# Mutating a Minibinder Against Chorismate Mutase

The target is a bacterial chorismate mutase.

Target sequence: MVQCRGIRGATTVEANTAEAIVQATRELLLALVEANGVEPDQIASIIFTTTRDLTATFPAVAARELGWIHVPLLCAHEMDVPGAPMGVVRVLMHVNTEKSPREIRHVYLRGARVLRPEFGQDLTVLTEDRRGMGGAEQ

Starting binder sequence: GTYRRFREIARRLSREGEPRLLITGPVPDPEDPSRRIYLYGRIYASSEEDARRIAERAAEEFLQ

A model of the two together, with the target as the first chain:
Amino acid sequence: MVQCRGIRGATTVEANTAEAIVQATRELLLALVEANGVEPDQIASIIFTTTRDLTATFPAVAARELGWIHVPLLCAHEMDVPGAPMGVVRVLMHVNTEKSPREIRHVYLRGARVLRPEFGQDLTVLTEDRRGMGGAEQ
Amino acid sequence: GTYRRFREIARRLSREGEPRLLITGPVPDPEDPSRRIYLYGRIYASSEEDARRIAERAAEEFLQ
Repeated sequence: MVQCRGIRGATTVEANTAEAIVQATRELLLALVEANGVEPDQIASIIFTTTRDLTATFPAVAARELGWIHVPLLCAHEMDVPGAPMGVVRVLMHVNTEKSPREIRHVYLRGARVLRPEFGQDLTVLTEDRRGMGGAEQ
Repeated sequence: GTYRRFREIARRLSREGEPRLLITGPVPDPEDPSRRIYLYGRIYASSEEDARRIAERAAEEFLQ
């Protein structure tokens, strides 16, 4: 039976730049869908939050760059609680799936693993950047 | 489709070791070469060096 499930995730961003925010968010989104066996057309919505120090761009740009153009996206700032970690992007993804609640895998990457140690995965992300790879005209 | 094919390549090239989420791109979308996409899959490798070798091989095989 297909039902709506919420999937939570978070990661840290090394710098307040568009490239750093988008790359970290892309990694997190792909980790979430890979861990849960989610195809893009199963995604009902994604809510992103950033801590207030991350302002250079919208994390939702990562989802659009992945081609998830039919997925409703919302970006907001996270609650500005004194002492809370900075440099954090959080995601709440809603998906239509046959998985039960206990089969859902939440994903916390990089420095965000301290936020939910019980959900943290010892999963290293390996990014092979292929920008500029290809034949030059000669 | 496209993402499943890459995931199958990554699984086949995996070895024993620790899991890693491989992300590779941007690469041309085989179904629309005017677009660029990011491929992803889980790989297993015993070292970072082997993981990078697997990653490069997977991308090359996918793009054939």

Binding measurements play no part here: every structure and every outcome is a computed prediction.

## 1. Leucine 22 to methionine, tyrosine 38 to serine

In the starting binder, the initial parent, Leu22 lies in the first strand against target Leu126, and Tyr38 reaches from a loop to target Arg26 and Leu66. With both mutated, predicted binding is greatly diminished.

No reliable bound structure emerges. Serine is too short to cover the same surface as tyrosine, a plausible cause, although the more flexible methionine may share the blame.

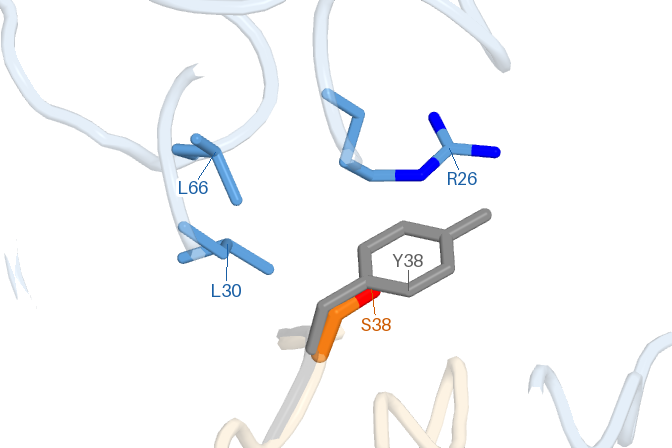
Tyrosine 38 to serine, overlaid on the parent's pose near target Arg26, Leu30 and Leu66, with the old side chain gray, the new one orange and target residues blue. Here and below, any dashes link polar atoms that lie close in one sampled model; the text counts only contacts that most of the models share.

## 2. Arginine 7 to histidine, arginine 42 to histidine

Binder Arg7, in the first helix, grazes target Glu39. Arg42, in the second strand, lies against target Leu123 and forms a salt bridge with Glu34. The mutations sharply lower predicted affinity.

The binder's placement becomes uncertain. Histidine is shorter and mostly uncharged, so it would substitute poorly in the salt bridge, but the two effects cannot be separated.

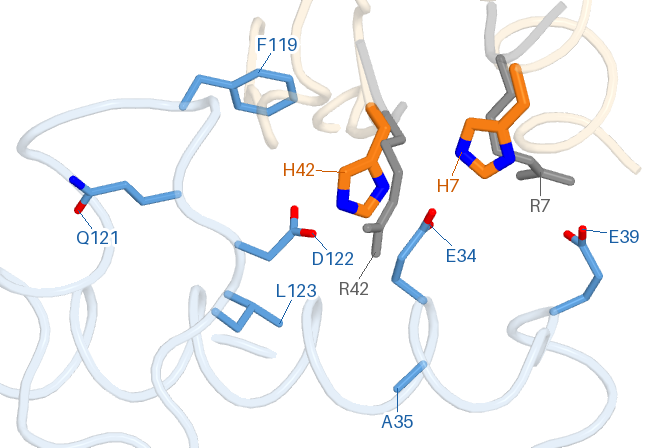
Arginines 7 and 42 to histidine, with target Glu34, Glu39 and Leu123.

## 3. Leucine 21 to glycine, proline 26 to alanine

Binder Leu21 nestles among target Ala31, Glu34, Leu123 and Val125, while its backbone hydrogen-bonds to Thr124 and Leu126. Pro26, in the loop after that strand, touches target Arg131. The mutations leave the modelled hold far looser than the parent's.

No convincing complex is found. Both changes remove nonpolar surface and free the backbone, so either could be responsible.

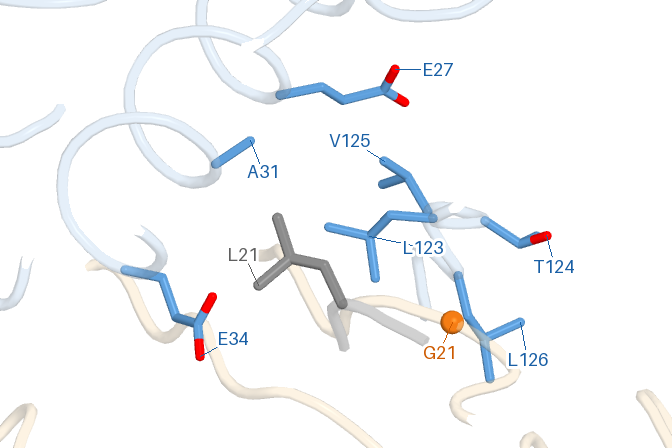
Leucine 21 to glycine, overlaid on the parent's pose among target Ala31, Glu34, Leu123 and Val125.

## 4. Threonine 24 to valine, alanine 55 to arginine

Binder Thr24, in the first strand, hydrogen-bonds to target Glu128. Ala55, in the second helix, only brushes target Leu126 and Glu128. Put simply, this design is predicted to stick more tightly, and it becomes the parent.

Val24 gives up the hydrogen bond and rests on target Arg130. Arg55 forms a salt bridge with Glu128 and hydrogen-bonds to the backbone of target Thr127, which binder Ile23 now also touches. Arginine may replace threonine as the acid's partner, though neither mutation can be credited alone.

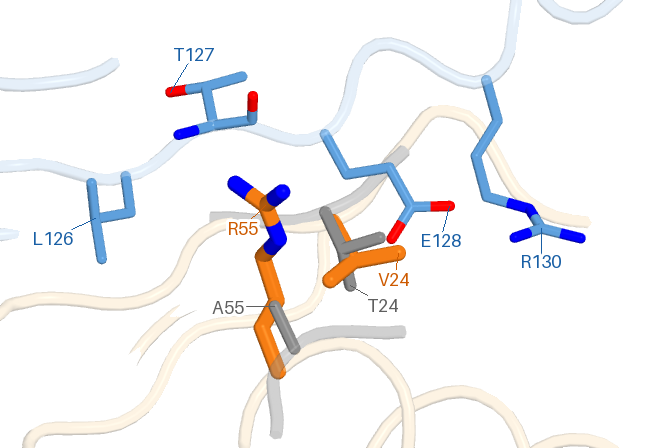
Threonine 24 to valine and alanine 55 to arginine, with target Thr127, Glu128 and Arg130.

## 5. Arginine 7 to proline, isoleucine 23 to valine

In the new parent, Arg7 forms a salt bridge with target Glu39. Binder Ile23 contacts target Glu27, Leu30, Val125 and Thr127, and its backbone pairs with Leu126 and Glu128. Relative to the parent, the mutations greatly weaken the predicted association.

The model settles on no dependable arrangement. Proline removes the charge and may disturb the helix, while valine may leave a gap in the interface.

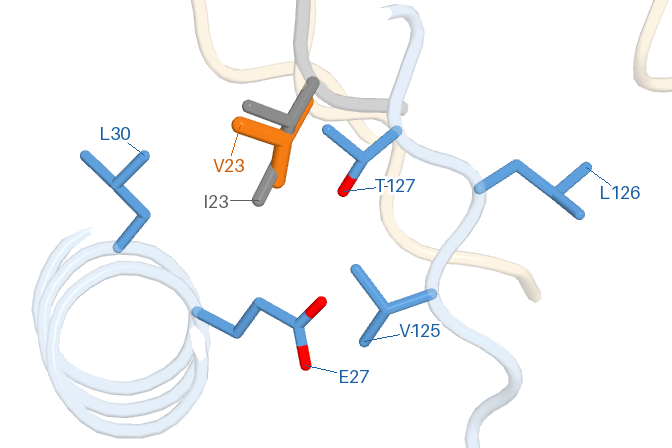
Isoleucine 23 to valine, overlaid on the parent's pose near target Glu27, Leu30 and Val125.

## 6. Proline 19 to isoleucine, arginine 55 to methionine

Binder Pro19, early in the first strand, rests on target Leu123, while Arg55 engages target Glu128 and the Thr127 backbone. Computed binding is severely diminished by the pair.

The bound orientation is unresolved. Methionine cannot reproduce arginine's polar bonds, but the starting binder docks with alanine there, so losing the rigid proline may matter too.

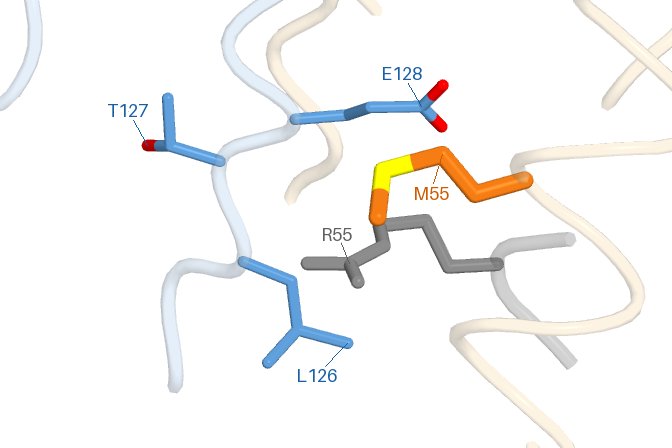
Arginine 55 to methionine, with target Leu126, Thr127 and Glu128.

## 7. Proline 26 to serine

The ring of binder Pro26 lies against target Arg131. Serine lowers predicted affinity steeply.

No trustworthy complex results. Proline probably supplies both a contact surface and a fixed bend at the strand's end, and serine offers little of either.

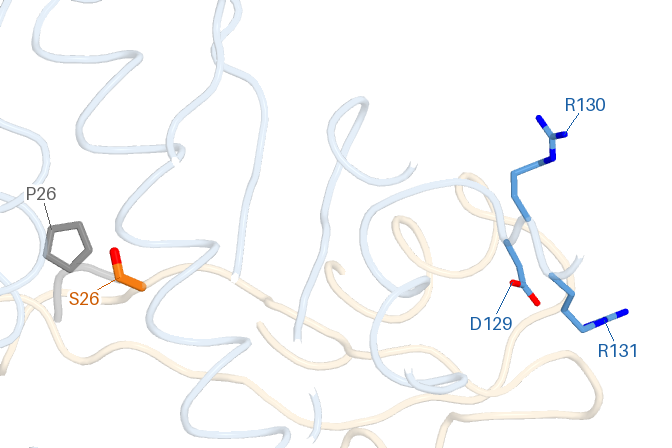
Proline 26 to serine, with target Asp129, Arg130 and Arg131.

## 8. Glycine 25 to tyrosine

Binder Gly25 ends the first strand with backbone hydrogen bonds to target Glu128 and Arg130. Tyrosine leaves the predicted hold much looser.

The binder has no well-defined placement. The close approach of the backbones may leave no room for a ring, or may need a conformation that glycine adopts more easily.

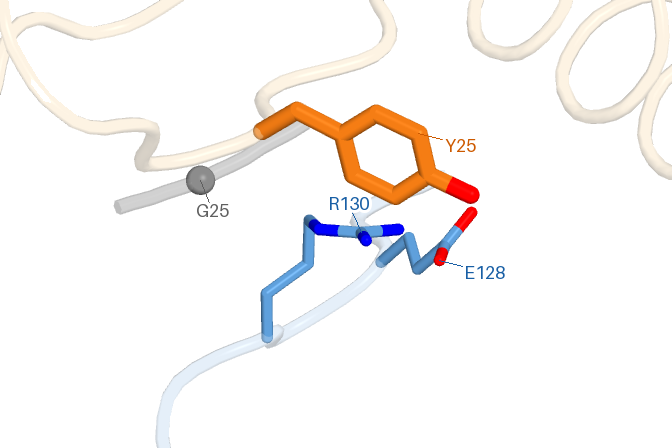
Glycine 25 to tyrosine, overlaid on the parent's pose beside target Glu128 and Arg130.

## 9. Leucine 22 to phenylalanine, arginine 55 to alanine

Binder Leu22 touches target Leu126, and Arg55 bonds to target Thr127 and Glu128. The mutated binder is expected to stick far less tightly.

Phe22 still meets Leu126, but Ala55 makes no lasting contact. The interface shifts: binder Tyr3 and Tyr38 hydrogen-bond to the target backbone at Leu66 and Glu65, respectively, while binder Ile23, Tyr38 and Tyr40 lose their packing against Thr127, Leu66 and Val33. Losing arginine's bonds likely costs something, and the larger ring may also disturb the fit.

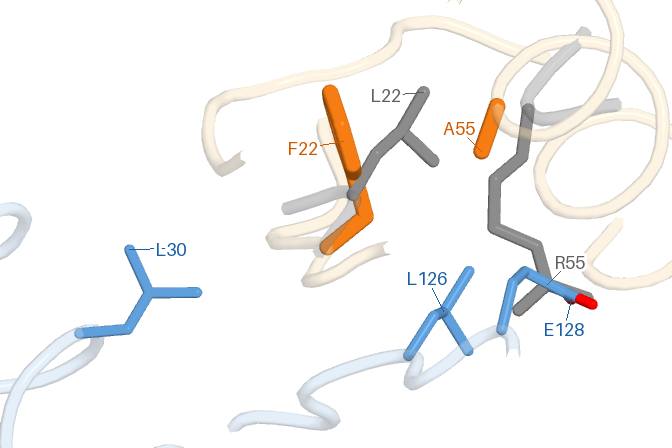
Leucine 22 to phenylalanine and arginine 55 to alanine, with the parent overlaid on the new pose near target Leu30, Leu126 and Glu128.

## 10. Isoleucine 23 to leucine

Binder Ile23 fits between a target helix, at Glu27 and Leu30, and a target strand, at Val125 and Thr127. Relative to the parent, leucine greatly weakens the modelled association.

No credible docking remains. The residues are isomers, which points to shape: isoleucine branches next to the backbone, favoring a strand and perhaps filling this site more exactly.

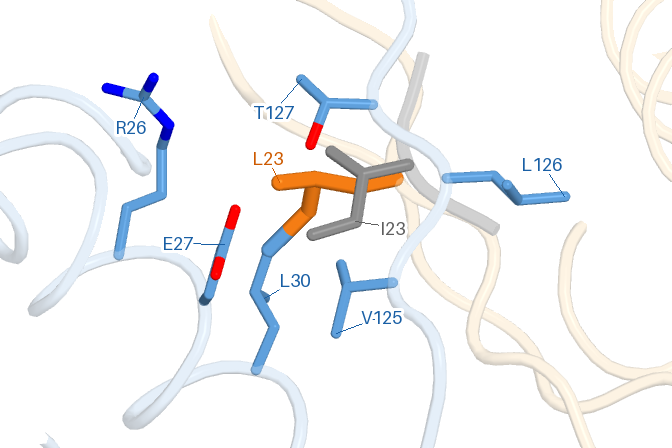
Isoleucine 23 to leucine, with target Glu27, Leu30, Val125 and Thr127.

## 11. Arginine 4 to asparagine, proline 19 to tyrosine

Binder Arg4, in the first helix, makes marginal contact with target Glu39, and Pro19 lies on target Leu123. Predicted binding is diminished by these mutations.

Asn4 has no persistent partner, while Tyr19 keeps the Leu123 contact. The contacts explain little, though lost charge or lost rigidity could contribute.

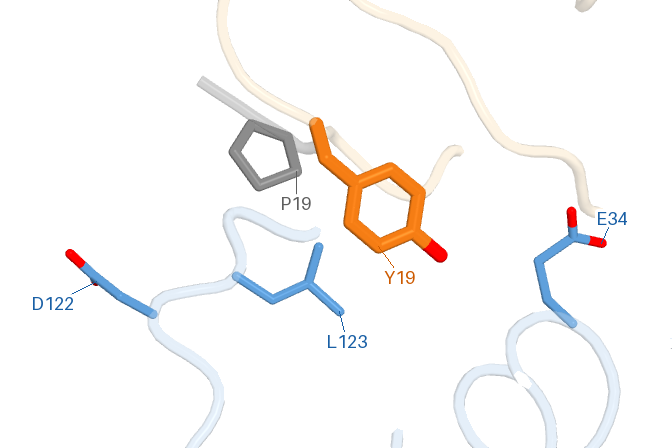
Proline 19 to tyrosine, with target Glu34, Asp122 and Leu123.

## 12. Alanine 51 to valine

Binder Ala51, in the second helix, just reaches target Leu126. Valine lowers the computed affinity.

Val51 packs against Leu126, but binder Leu22 loses its contact there, Gly25 loses its backbone bond to target Arg130, and Pro26 leaves target Arg131. The added bulk seems to displace the paired strand, costing more than it gains.

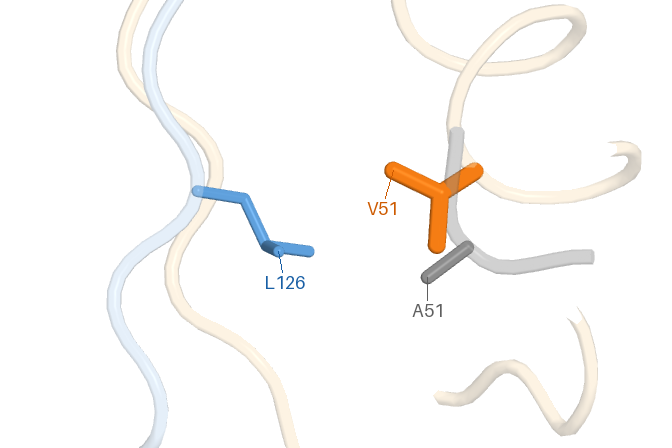
Alanine 51 to valine, beside target Leu126.

## 13. Isoleucine 23 to aspartate

Binder Ile23 covers nonpolar target Leu30 and Val125, next to acidic Glu27. Aspartate leaves the predicted hold far looser.

No stable placement is identified. A carboxylate would be costly to bury here and could repel Glu27. Together with the leucine and valine designs, this suggests a need for both nonpolar character and a particular shape.

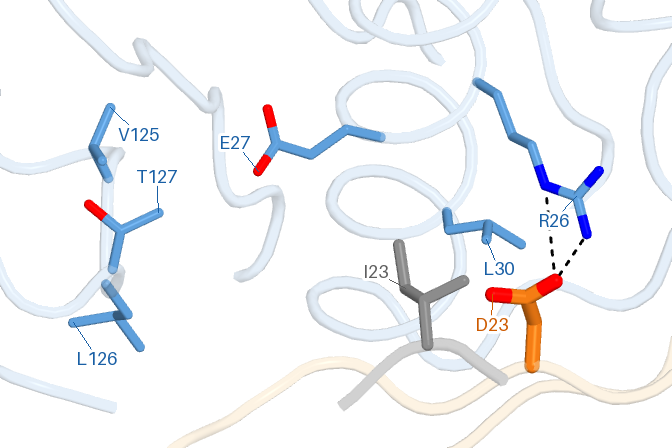
Isoleucine 23 to aspartate, with target Glu27, Leu30 and Val125.

## 14. Tyrosine 38 to tryptophan

In the parent's loop, Tyr38 lies against target Arg26 and Leu66 and also hydrogen-bonds to Arg26. Put simply, tryptophan is predicted to make the binder stick more tightly, and this design becomes the parent.

Trp38 loses the hydrogen bond but keeps the packing and extends it to target Asp129. Broad aromatic coverage appears more valuable here than the hydroxyl, consistent with the earlier serine design.

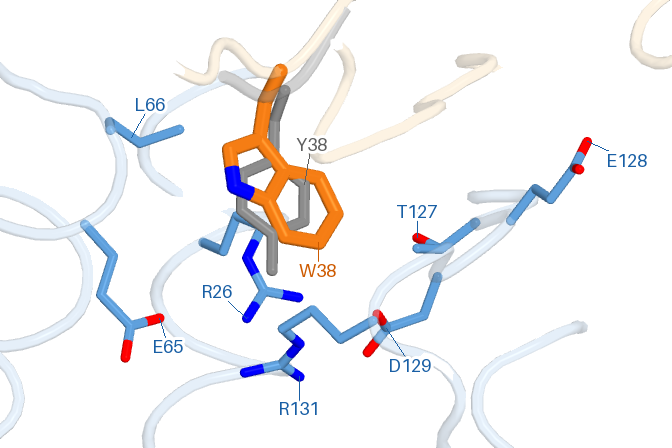
Tyrosine 38 to tryptophan, with target Arg26, Leu66 and Asp129.

## 15. Proline 26 to glutamine

Binder Pro26 still adjoins target Arg131. Relative to the parent, glutamine sharply weakens the predicted association.

The complex cannot be modelled with confidence. Alanine, serine and glutamine differ in size and polarity, yet all lack the ring, suggesting that proline's geometry is what counts.

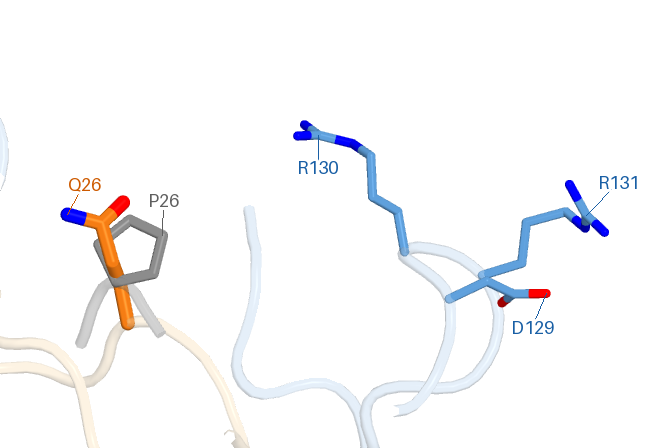
Proline 26 to glutamine, with target Asp129, Arg130 and Arg131.

## 16. Arginine 20 to tyrosine

Binder Arg20, in the first strand, only skims target Leu123 and Thr124. Predicted binding is greatly enhanced by tyrosine, and the design becomes the parent.

Tyr20 lies across target Thr124 and Leu126. Binder Arg52 also settles against Leu126, and Arg55 adds a hydrogen bond to that residue's backbone. A flat ring probably covers this face of the target strand better than a flexible, charged chain.

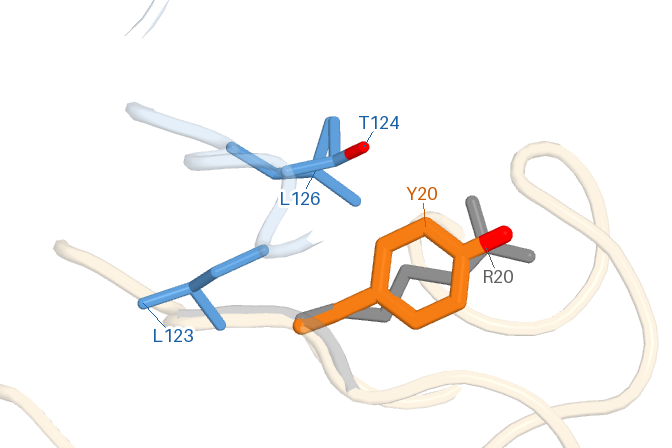
Arginine 20 to tyrosine, with target Leu123, Thr124 and Leu126.

## 17. Leucine 21 to glycine

Binder Leu21 occupies the site lined by target Ala31, Glu34, Leu123 and Val125. Glycine drastically lowers predicted affinity.

No reliable complex forms in the model, even with Pro26 retained. Glycine can still make backbone hydrogen bonds, so the likely causes are an empty site and a floppier strand.

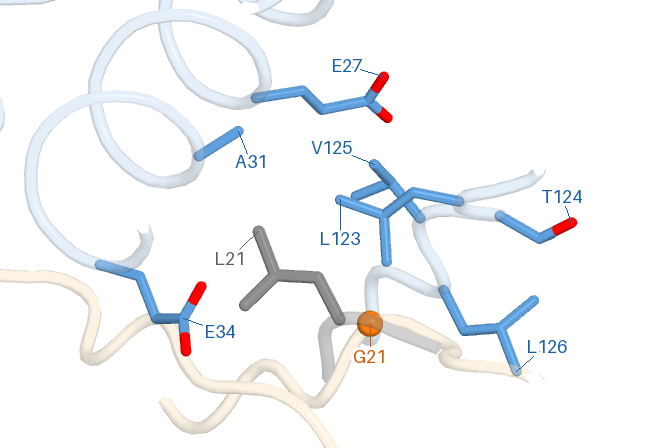
Leucine 21 to glycine, overlaid on the parent's pose among target Ala31, Glu34, Leu123 and Val125.

## The best design and what the target wants

Design 16 is the best overall, carrying Tyr20, Val24, Trp38 and Arg55. Its interface is modelled with confidence, and its predicted binding is far stronger than the starting binder's.

Final sequence: GTYRRFREIARRLSREGEPYLLIVGPVPDPEDPSRRIWLYGRIYASSEEDARRIRERAAEEFLQ

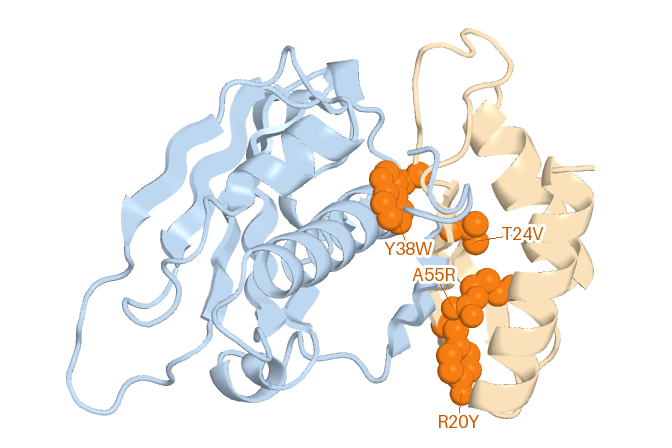
The final complex, with the target pale blue, the binder pale orange and side chains that differ from the start as orange spheres.

The predictions favor a binder strand that pairs with the target backbone from Thr124 to Arg130. On one face, binder Leu21 and Ile23 supply closely fitted nonpolar side chains between the target's strand and helix. On the other, aromatic Tyr20 joins Leu22 over target Leu126. Gly25 and Pro26 provide a compact, rigid exit.

Around this core, the predictions favor a large aromatic at binder position 38, against target Arg26, Leu66 and Asp129, while Tyr40 covers target Leu30, Val33 and Glu34. Binder Arg7, Arg42 and Arg55 suit target Glu39, Glu34 and Glu128, respectively, although the evidence for these arginines, as for Pro19 and Val24, comes only from paired mutations.

The changes to avoid are stripping the side chain from binder position 21, reshaping or charging position 23, replacing Pro26, and adding bulk at 25 or 51. In these models, extra surface helps where it leaves the strand pairing intact.